The target is dipeptidase E from Hyphomicrobiales, possibly a single domain of it. Its site is a set of beta strands bordered by helices and loops.

Target sequence: MSGKPITAQYDIDLSIFYDLDEVHSRSEVDDLLACDAIHLSGGDTVAFLNRMKRSGMLVVLRDWAENGGILIGTSAGAILMTPTIAVDALFSGQHPEEVLEGGALDLLSFEFFPHLDADPKFLPALLRYSKQTPRTIIGCSDGEGVVVAEGNIECVGKPMWISNGEVVPAQTTEI

Starting 65-residue minibinder: MPPRVRVRPEGNKNIIDIESRRGNEIEITIERDDDDPDRIRFRIRLLSRRRRPLDPLPVIVVIVI

Computed backbone of the complex, before any changes:
Amino acid sequence: MSGKPITAQYDIDLSIFYDLDEVHSRSEVDDLLACDAIHLSGGDTVAFLNRMKRSGMLVVLRDWAENGGILIGTSAGAILMTPTIAVDALFSGQHPEEVLEGGALDLLSFEFFPHLDADPKFLPALLRYSKQTPRTIIGCSDGEGVVVAEGNIECVGKPMWISNGEVVPAQTTEI
Amino acid sequence: MPPRVRVRPEGNKNIIDIESRRGNEIEITIERDDDDPDRIRFRIRLLSRRRRPLDPLPVIVVIVI
């Protein structure tokens, strides 16, 4: 599933391309949800969230993942798996705490910031924002990531853990 | 029994192995390009079928770049 089309088929075993801007039959939704995994791609995070809300897929995907569906997210798709897209505001020089209606899939207990190494201003901004949210923020440079299963967290690379204005030690469990 | 989710480094890449509730294996590979360190190769493969459905696990989320 993508907020916009992804054509990396040689890199991904893609059986279904699901365009959120189209009207889908019940059987098309059933076919999507029968997949082993669903990949949420990159793109414009706000537009992606709004498409998921308008299509009803926010509730559908949350329920599907809670029942054992595997979600794989990259960039904007990764942000969408968390409680809020608030951190996306930093990519346009805005304040995450001022984001309205940013509630997303809410499948994780932390917030997630991709592309941390793209601009040295991001880390100071995340440290400041971390004082405005009760949640830990996990920041990843490109090529890094986290895998969450059964409440356990495993890292790819060395994601940065940010809480209450400080860089803190990584955790192996949620909460 | 191997865990149903496993992260393992392999040379210049990181591999994530996930056993789906349908009993198939999903392999995700994240590899930094040797020739261009700013380029990341991201691959998702459906590799094998174990033929037996598994009990649902709690949420499985992979977050990468």

Initially, the binder's last strand pairs with target L71, G73, V146 and V148, and its fourth strand with target D11 and D13. All structures and binding effects here are computed, not measured. Each design modifies the best so far, the working design, and substitutions carry forward only where stated.

## Design 1

Following E19V, I30V and I63F, the complex is predicted to be about equally stable. Binder I63 occupied a hydrophobic pocket formed by target A78, L108, F110, F112 and V146. F63 instead lies against target E144, G145 and V156, and its new backbone bonds may compensate. Binder V30 only grazes target G143, and position 19 makes no lasting contact.

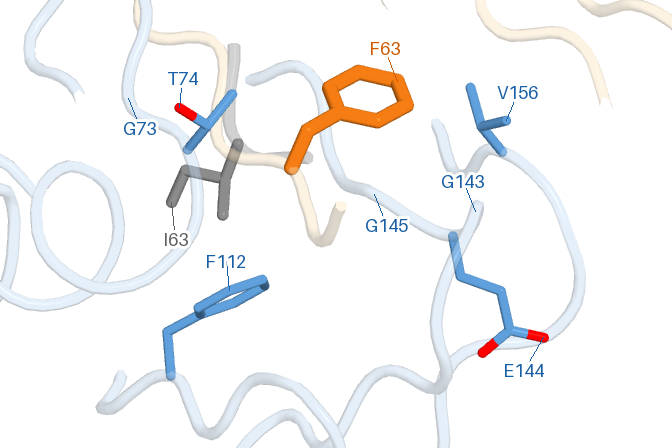
I63F near target G73, E144 and V156, with the old side chain gray, the new orange and target residues blue. Dashes in these pictures mark polar contacts in a single prediction; some don't hold up in repeat predictions, and the text doesn't count them.

## Design 2

Introduced into the working design, I60L, V64A and I65V produce a predicted gain in binding, and all carry forward. The last strand slips register by one residue: L60 leaves target I70 for M81, L107 and L108, and binder V62 inherits the hydrophobic pocket. A64 meets target P114 and C140, while V65 reaches target A8, Y10 and T74. The new register probably fits better, though no single substitution can be credited.

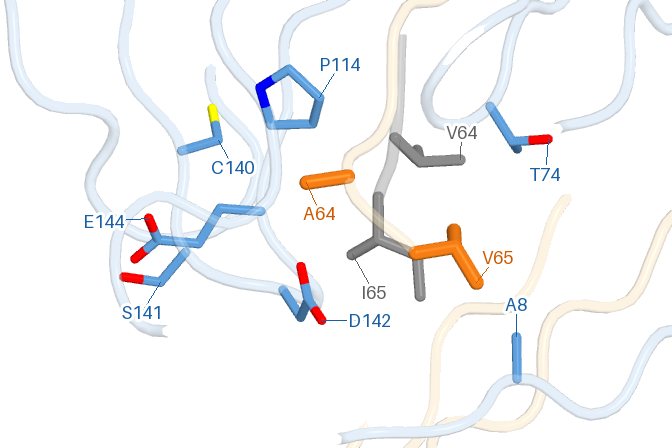
V64A and I65V with target A8, T74, P114 and C140.

## Design 3

Should the binder carry L47P, V62P and I63F, its predicted affinity falls steeply. P62 retains the pocket and F63 adds contacts, but binder L46 loses target D36. Position 47 has no steady contact either way. Proline lacks an amide hydrogen and suits strands poorly, so the cost may lie in the backbone.

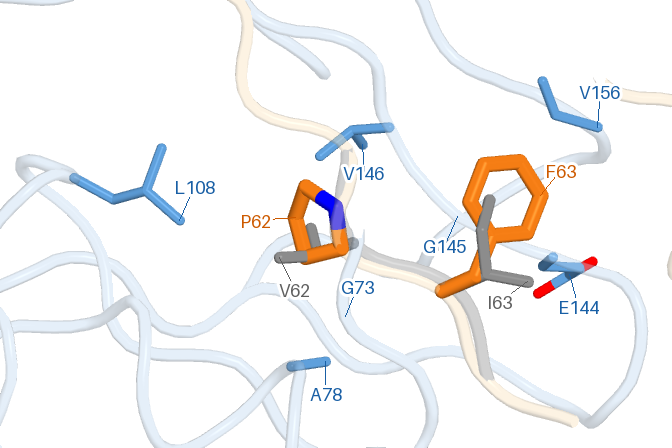
V62P and I63F with target A78, L108, V146 and V156.

## Design 4

Following R41T, V62P and I63F, the modelled complex is less stable. T41, like the arginine, only brushes target Q9, and P62 keeps valine's partners. The contacts don't explain the loss, though proline in a strand is again suspect.

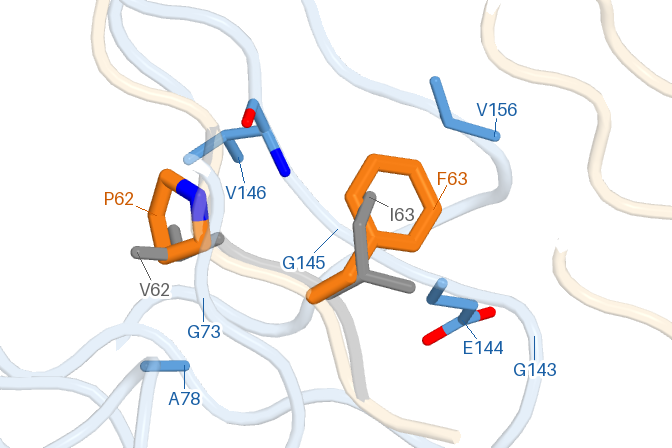
V62P and I63F with target A78, G143, E144 and V146.

## Design 5

In the working design, F42L, R45L and P56Y produce a large predicted loss in binding. On the fourth strand, L42 keeps its backbone pairing but releases target H39 and T74. L45 forfeits arginine's salt bridges to target D11 and D13, plausibly a serious cost. Binder loop position 56 stays peripheral.

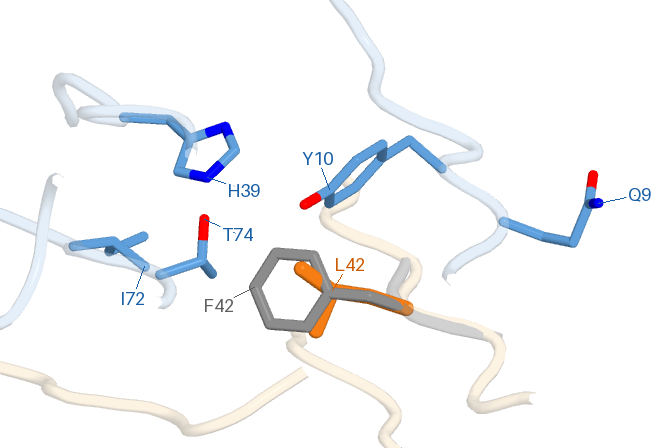
F42L beside target Y10, H39 and T74.

## Design 6

Should the binder carry R32Y, L57H and P58N, its computed affinity holds roughly steady. Y32 preserves the hydrogen bond to target D142's backbone, H57 still rests against target E150, and N58 loosens its touch on target E66. These positions appear tolerant.

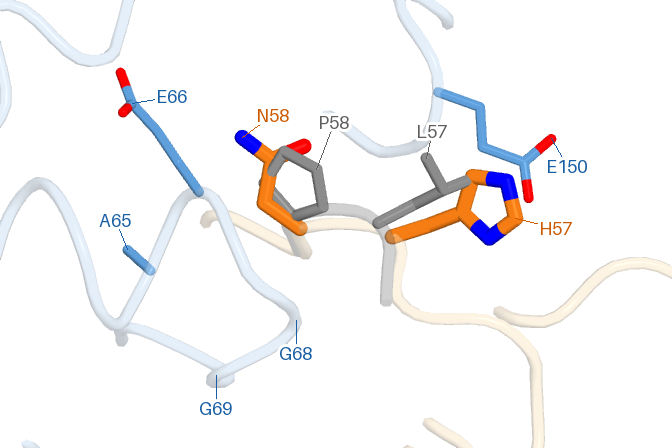
P58N and L57H near target E66, G68 and E150.

## Design 7

Following L60I, V62A and I63F, the predicted complex is less stable. I60 keeps leucine's partners, but A62's methyl reaches only target F112. The pocket is probably underfilled, and the contacts F63 adds outside it do not rescue the design.

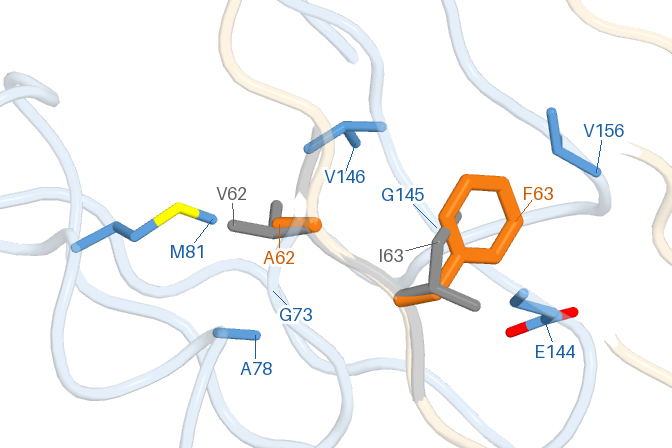
V62A and I63F with target A78, M81, V146 and V156.

## Design 8

Introduced into the working design, R41N, V59I and I63Q sharply weaken predicted binding. Positions 59 and 63 both lose steady contact, including backbone bonds to target L71, G73 and S75, suggesting that the last strand is unseated. Position 41 still only skims target Q9.

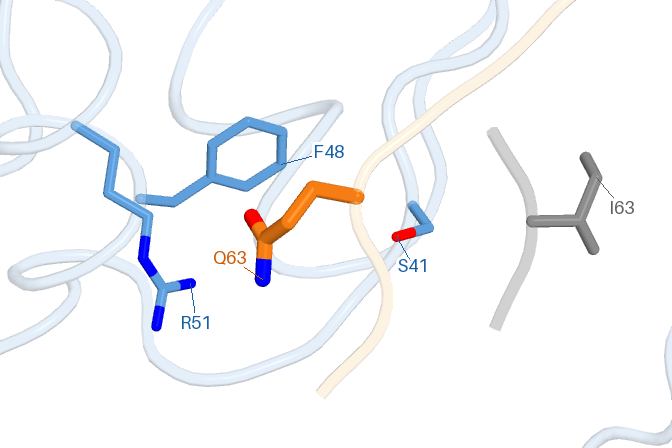
I63Q near target S41, F48 and R51, with the earlier binder overlaid on this design's pose.

## Design 9

Should the binder carry I28R, R39H and P58L, its expected affinity plunges. No reliable pose emerges, so new contacts are unknown. The original residues touched target I72, Q9 and E66, respectively, and arginine's charge against hydrophobic I72 is one possible problem.

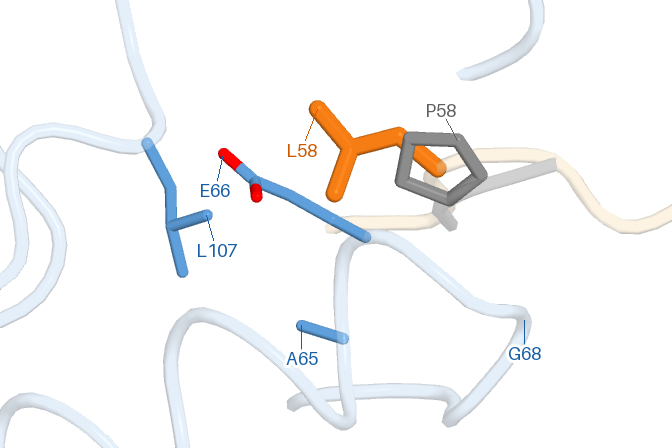
P58L near target A65, E66 and L107.

## Design 10

Following I26A, D38Y and V62Y, the complex is predicted to be far less stable, and the binder cannot be placed with confidence. I26 lay against target A37, and D38 was peripheral. Tyrosine at 62 might force a hydroxyl into the nonpolar pocket, but that is conjecture.

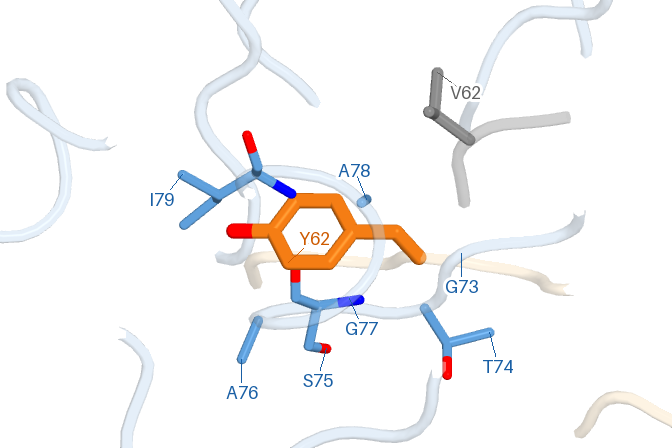
V62Y overlaid on the earlier design's pose, near target G73, S75 and A78.

## Design 11

Added to the working design, R22P, I63P and V65I produce a large computed loss in binding, with no trustworthy pose. Proline cannot reproduce R22's hydrogen bond to target A34 and probably disrupts position 63's pairing with target G73 and S75. The larger terminal residue's effect cannot be separated.

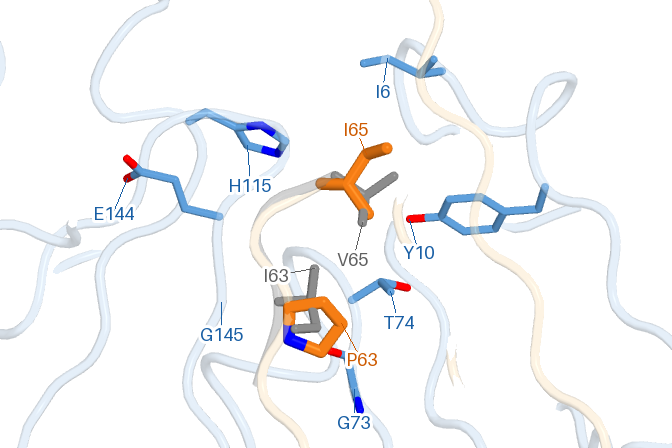
V65I and I63P with target Y10, G73 and T74.

## Design 12

With D38N, F42H and L60Y, predicted affinity stays about level. Y60 extends leucine's side-chain contacts to target A65 and V148, whereas H42 keeps only target T74 and N38 sits clear. Gains and losses may cancel. This tolerance at 42 hints that R45L mattered in design 5.

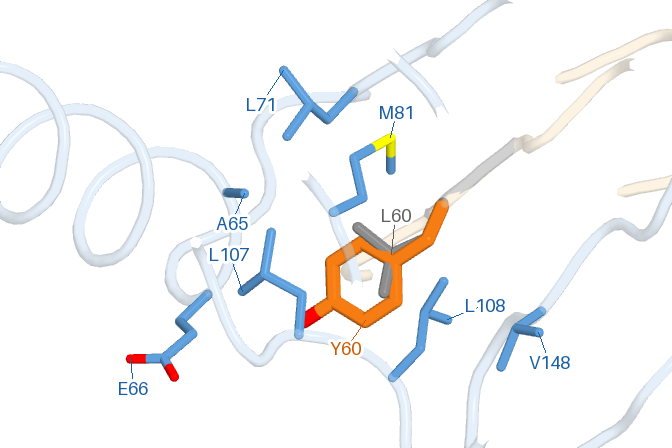
L60Y among target A65, M81, L107 and V148.

## Design 13

Following V7Y, V61I and I63W, the modelled complex is much less stable. I61 keeps valine's partners, Y7 and W63 both reach target V156, and W63 hydrogen-bonds to target G143 and E144. However, binder V5, I16 and I30 lose contacts, so the large rings may displace their neighbours.

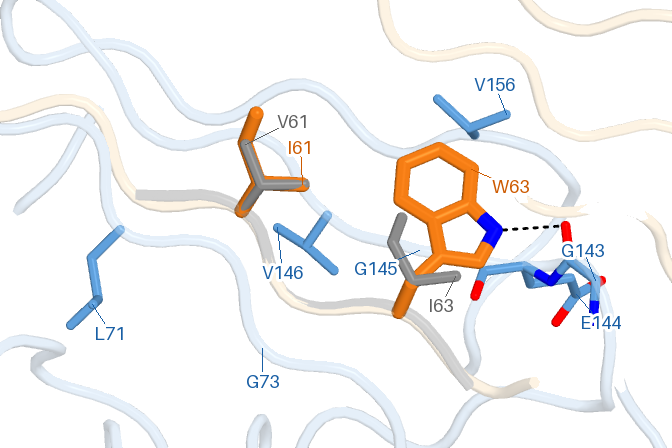
I63W and V61I with target L71, G143, E144 and V156.

## Design 14

Introduced into the working design, I30V, L46M and V62A reduce predicted binding. V30 and M46 retain their contacts with target G143 and D36, respectively, while A62 again loses most of the pocket wall, making it the likeliest cause.

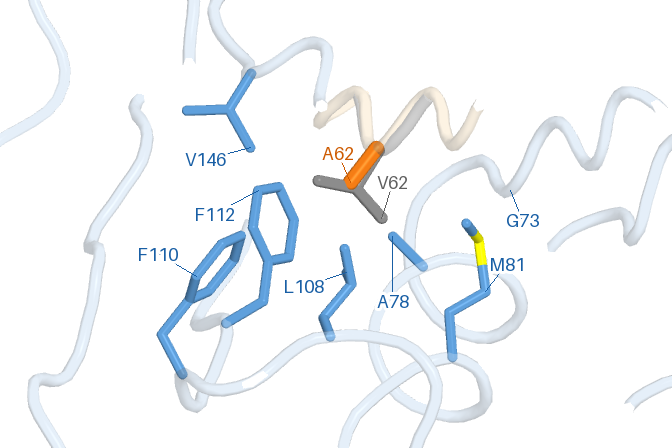
V62A among target A78, M81, F110 and F112.

## Design 15

Should the binder carry R39V, V59L and V65A, its computed affinity drops sharply. L59 gains target A149, but V39 lets go of target Q9, and A65 no longer reaches target A8 and Y10. The hold on the target's N-terminal strand probably suffers.

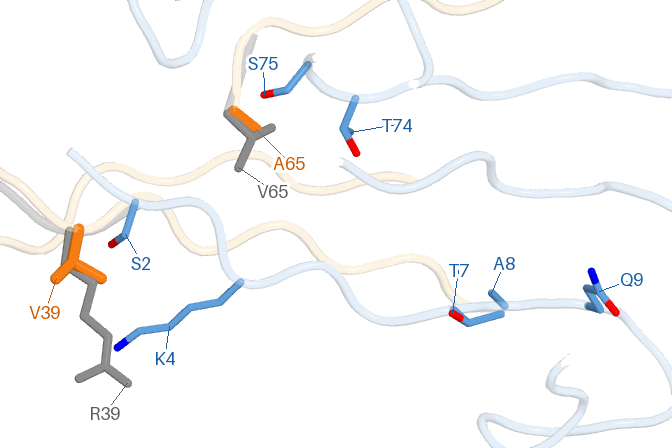
V65A and R39V near target A8, Q9 and T74.

## Design 16

Following R41T, L60Y and V62F, the predicted complex is more stable, and this becomes the working design. F62 meets the same pocket residues as valine, presumably filling the space more completely. Y60 adds target A65 and V148, and T41 settles against target Q9. R41T and L60Y each appeared earlier without a gain, which points to F62 or the combination without isolating either.

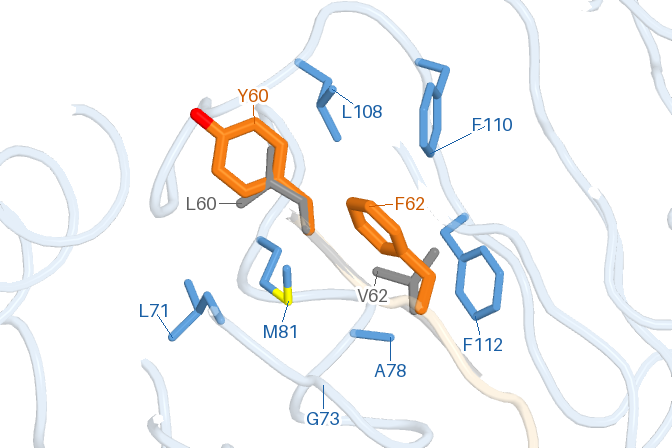
V62F and L60Y with target M81, L108, F110 and F112.

## Design 17

In the new working design, I28L, R39N and Y60L produce a large predicted loss in binding. L28 still touches target I72, but N39 loses target Q9 and neighbouring binder D38 unpairs from target T7. L60 gives up packing against target A65, M81 and V148. Leucine served here earlier, so the loosening around position 39 may contribute.

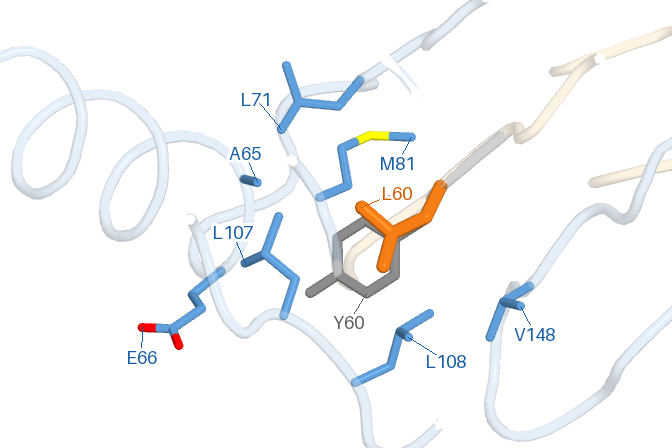
Y60L among target A65, M81, L108 and V148.

## Design 18

Should the binder carry R45E, Y60D and F62L, its predicted affinity falls far, and the pose shifts. E45 loses the salt bridges to target D11 and D13, which probably repel it. D60 leaves its hydrophobic patch and lands near target D142, another negative charge. L62 stays in the pocket.

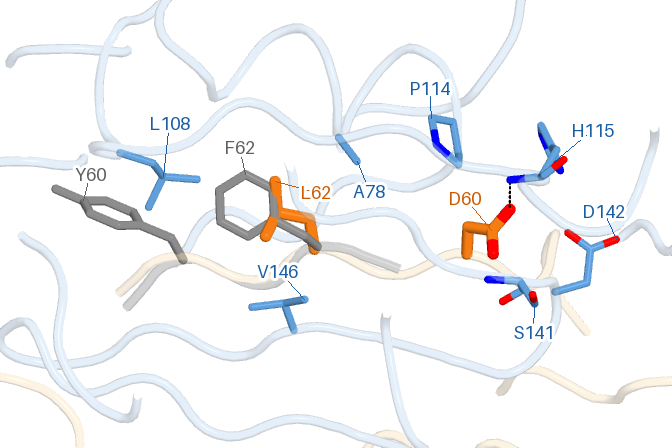
F62L and Y60D with target A78, H115, D142 and V146.

## What this target wants

Design 16 is the best overall, with a confidently modelled interface and far better predicted binding than the start. It carries R41T, I60Y, V62F, V64A and I65V.

Final sequence: MPPRVRVRPEGNKNIIDIESRRGNEIEITIERDDDDPDRITFRIRLLSRRRRPLDPLPVYVFIAV

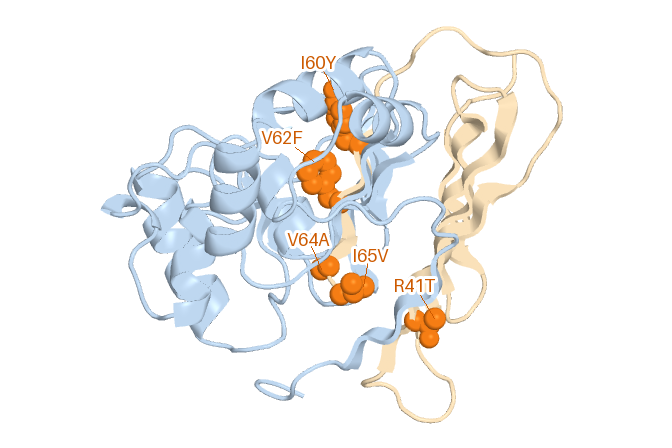
The final complex, with the target pale blue, the binder pale orange and substituted side chains as orange spheres.

The predictions favor a binder whose fourth and last strands pair with the target's backbone. On the last strand, they favor phenylalanine at 62 in the pocket around target F110 and F112, tyrosine at 60 against target M81 and L107, a small alanine at 64, and valine at 65 beside target Y10. On the fourth, they favor R39 and T41 along target Q9, and a positive R45 facing target D11 and D13.

They disfavor strand prolines, alanine at 62 and acidic residues at 45 or 60, while larger rings at 63 add contacts without evident benefit. Since substitutions always came in groups, each of these preferences remains an inference.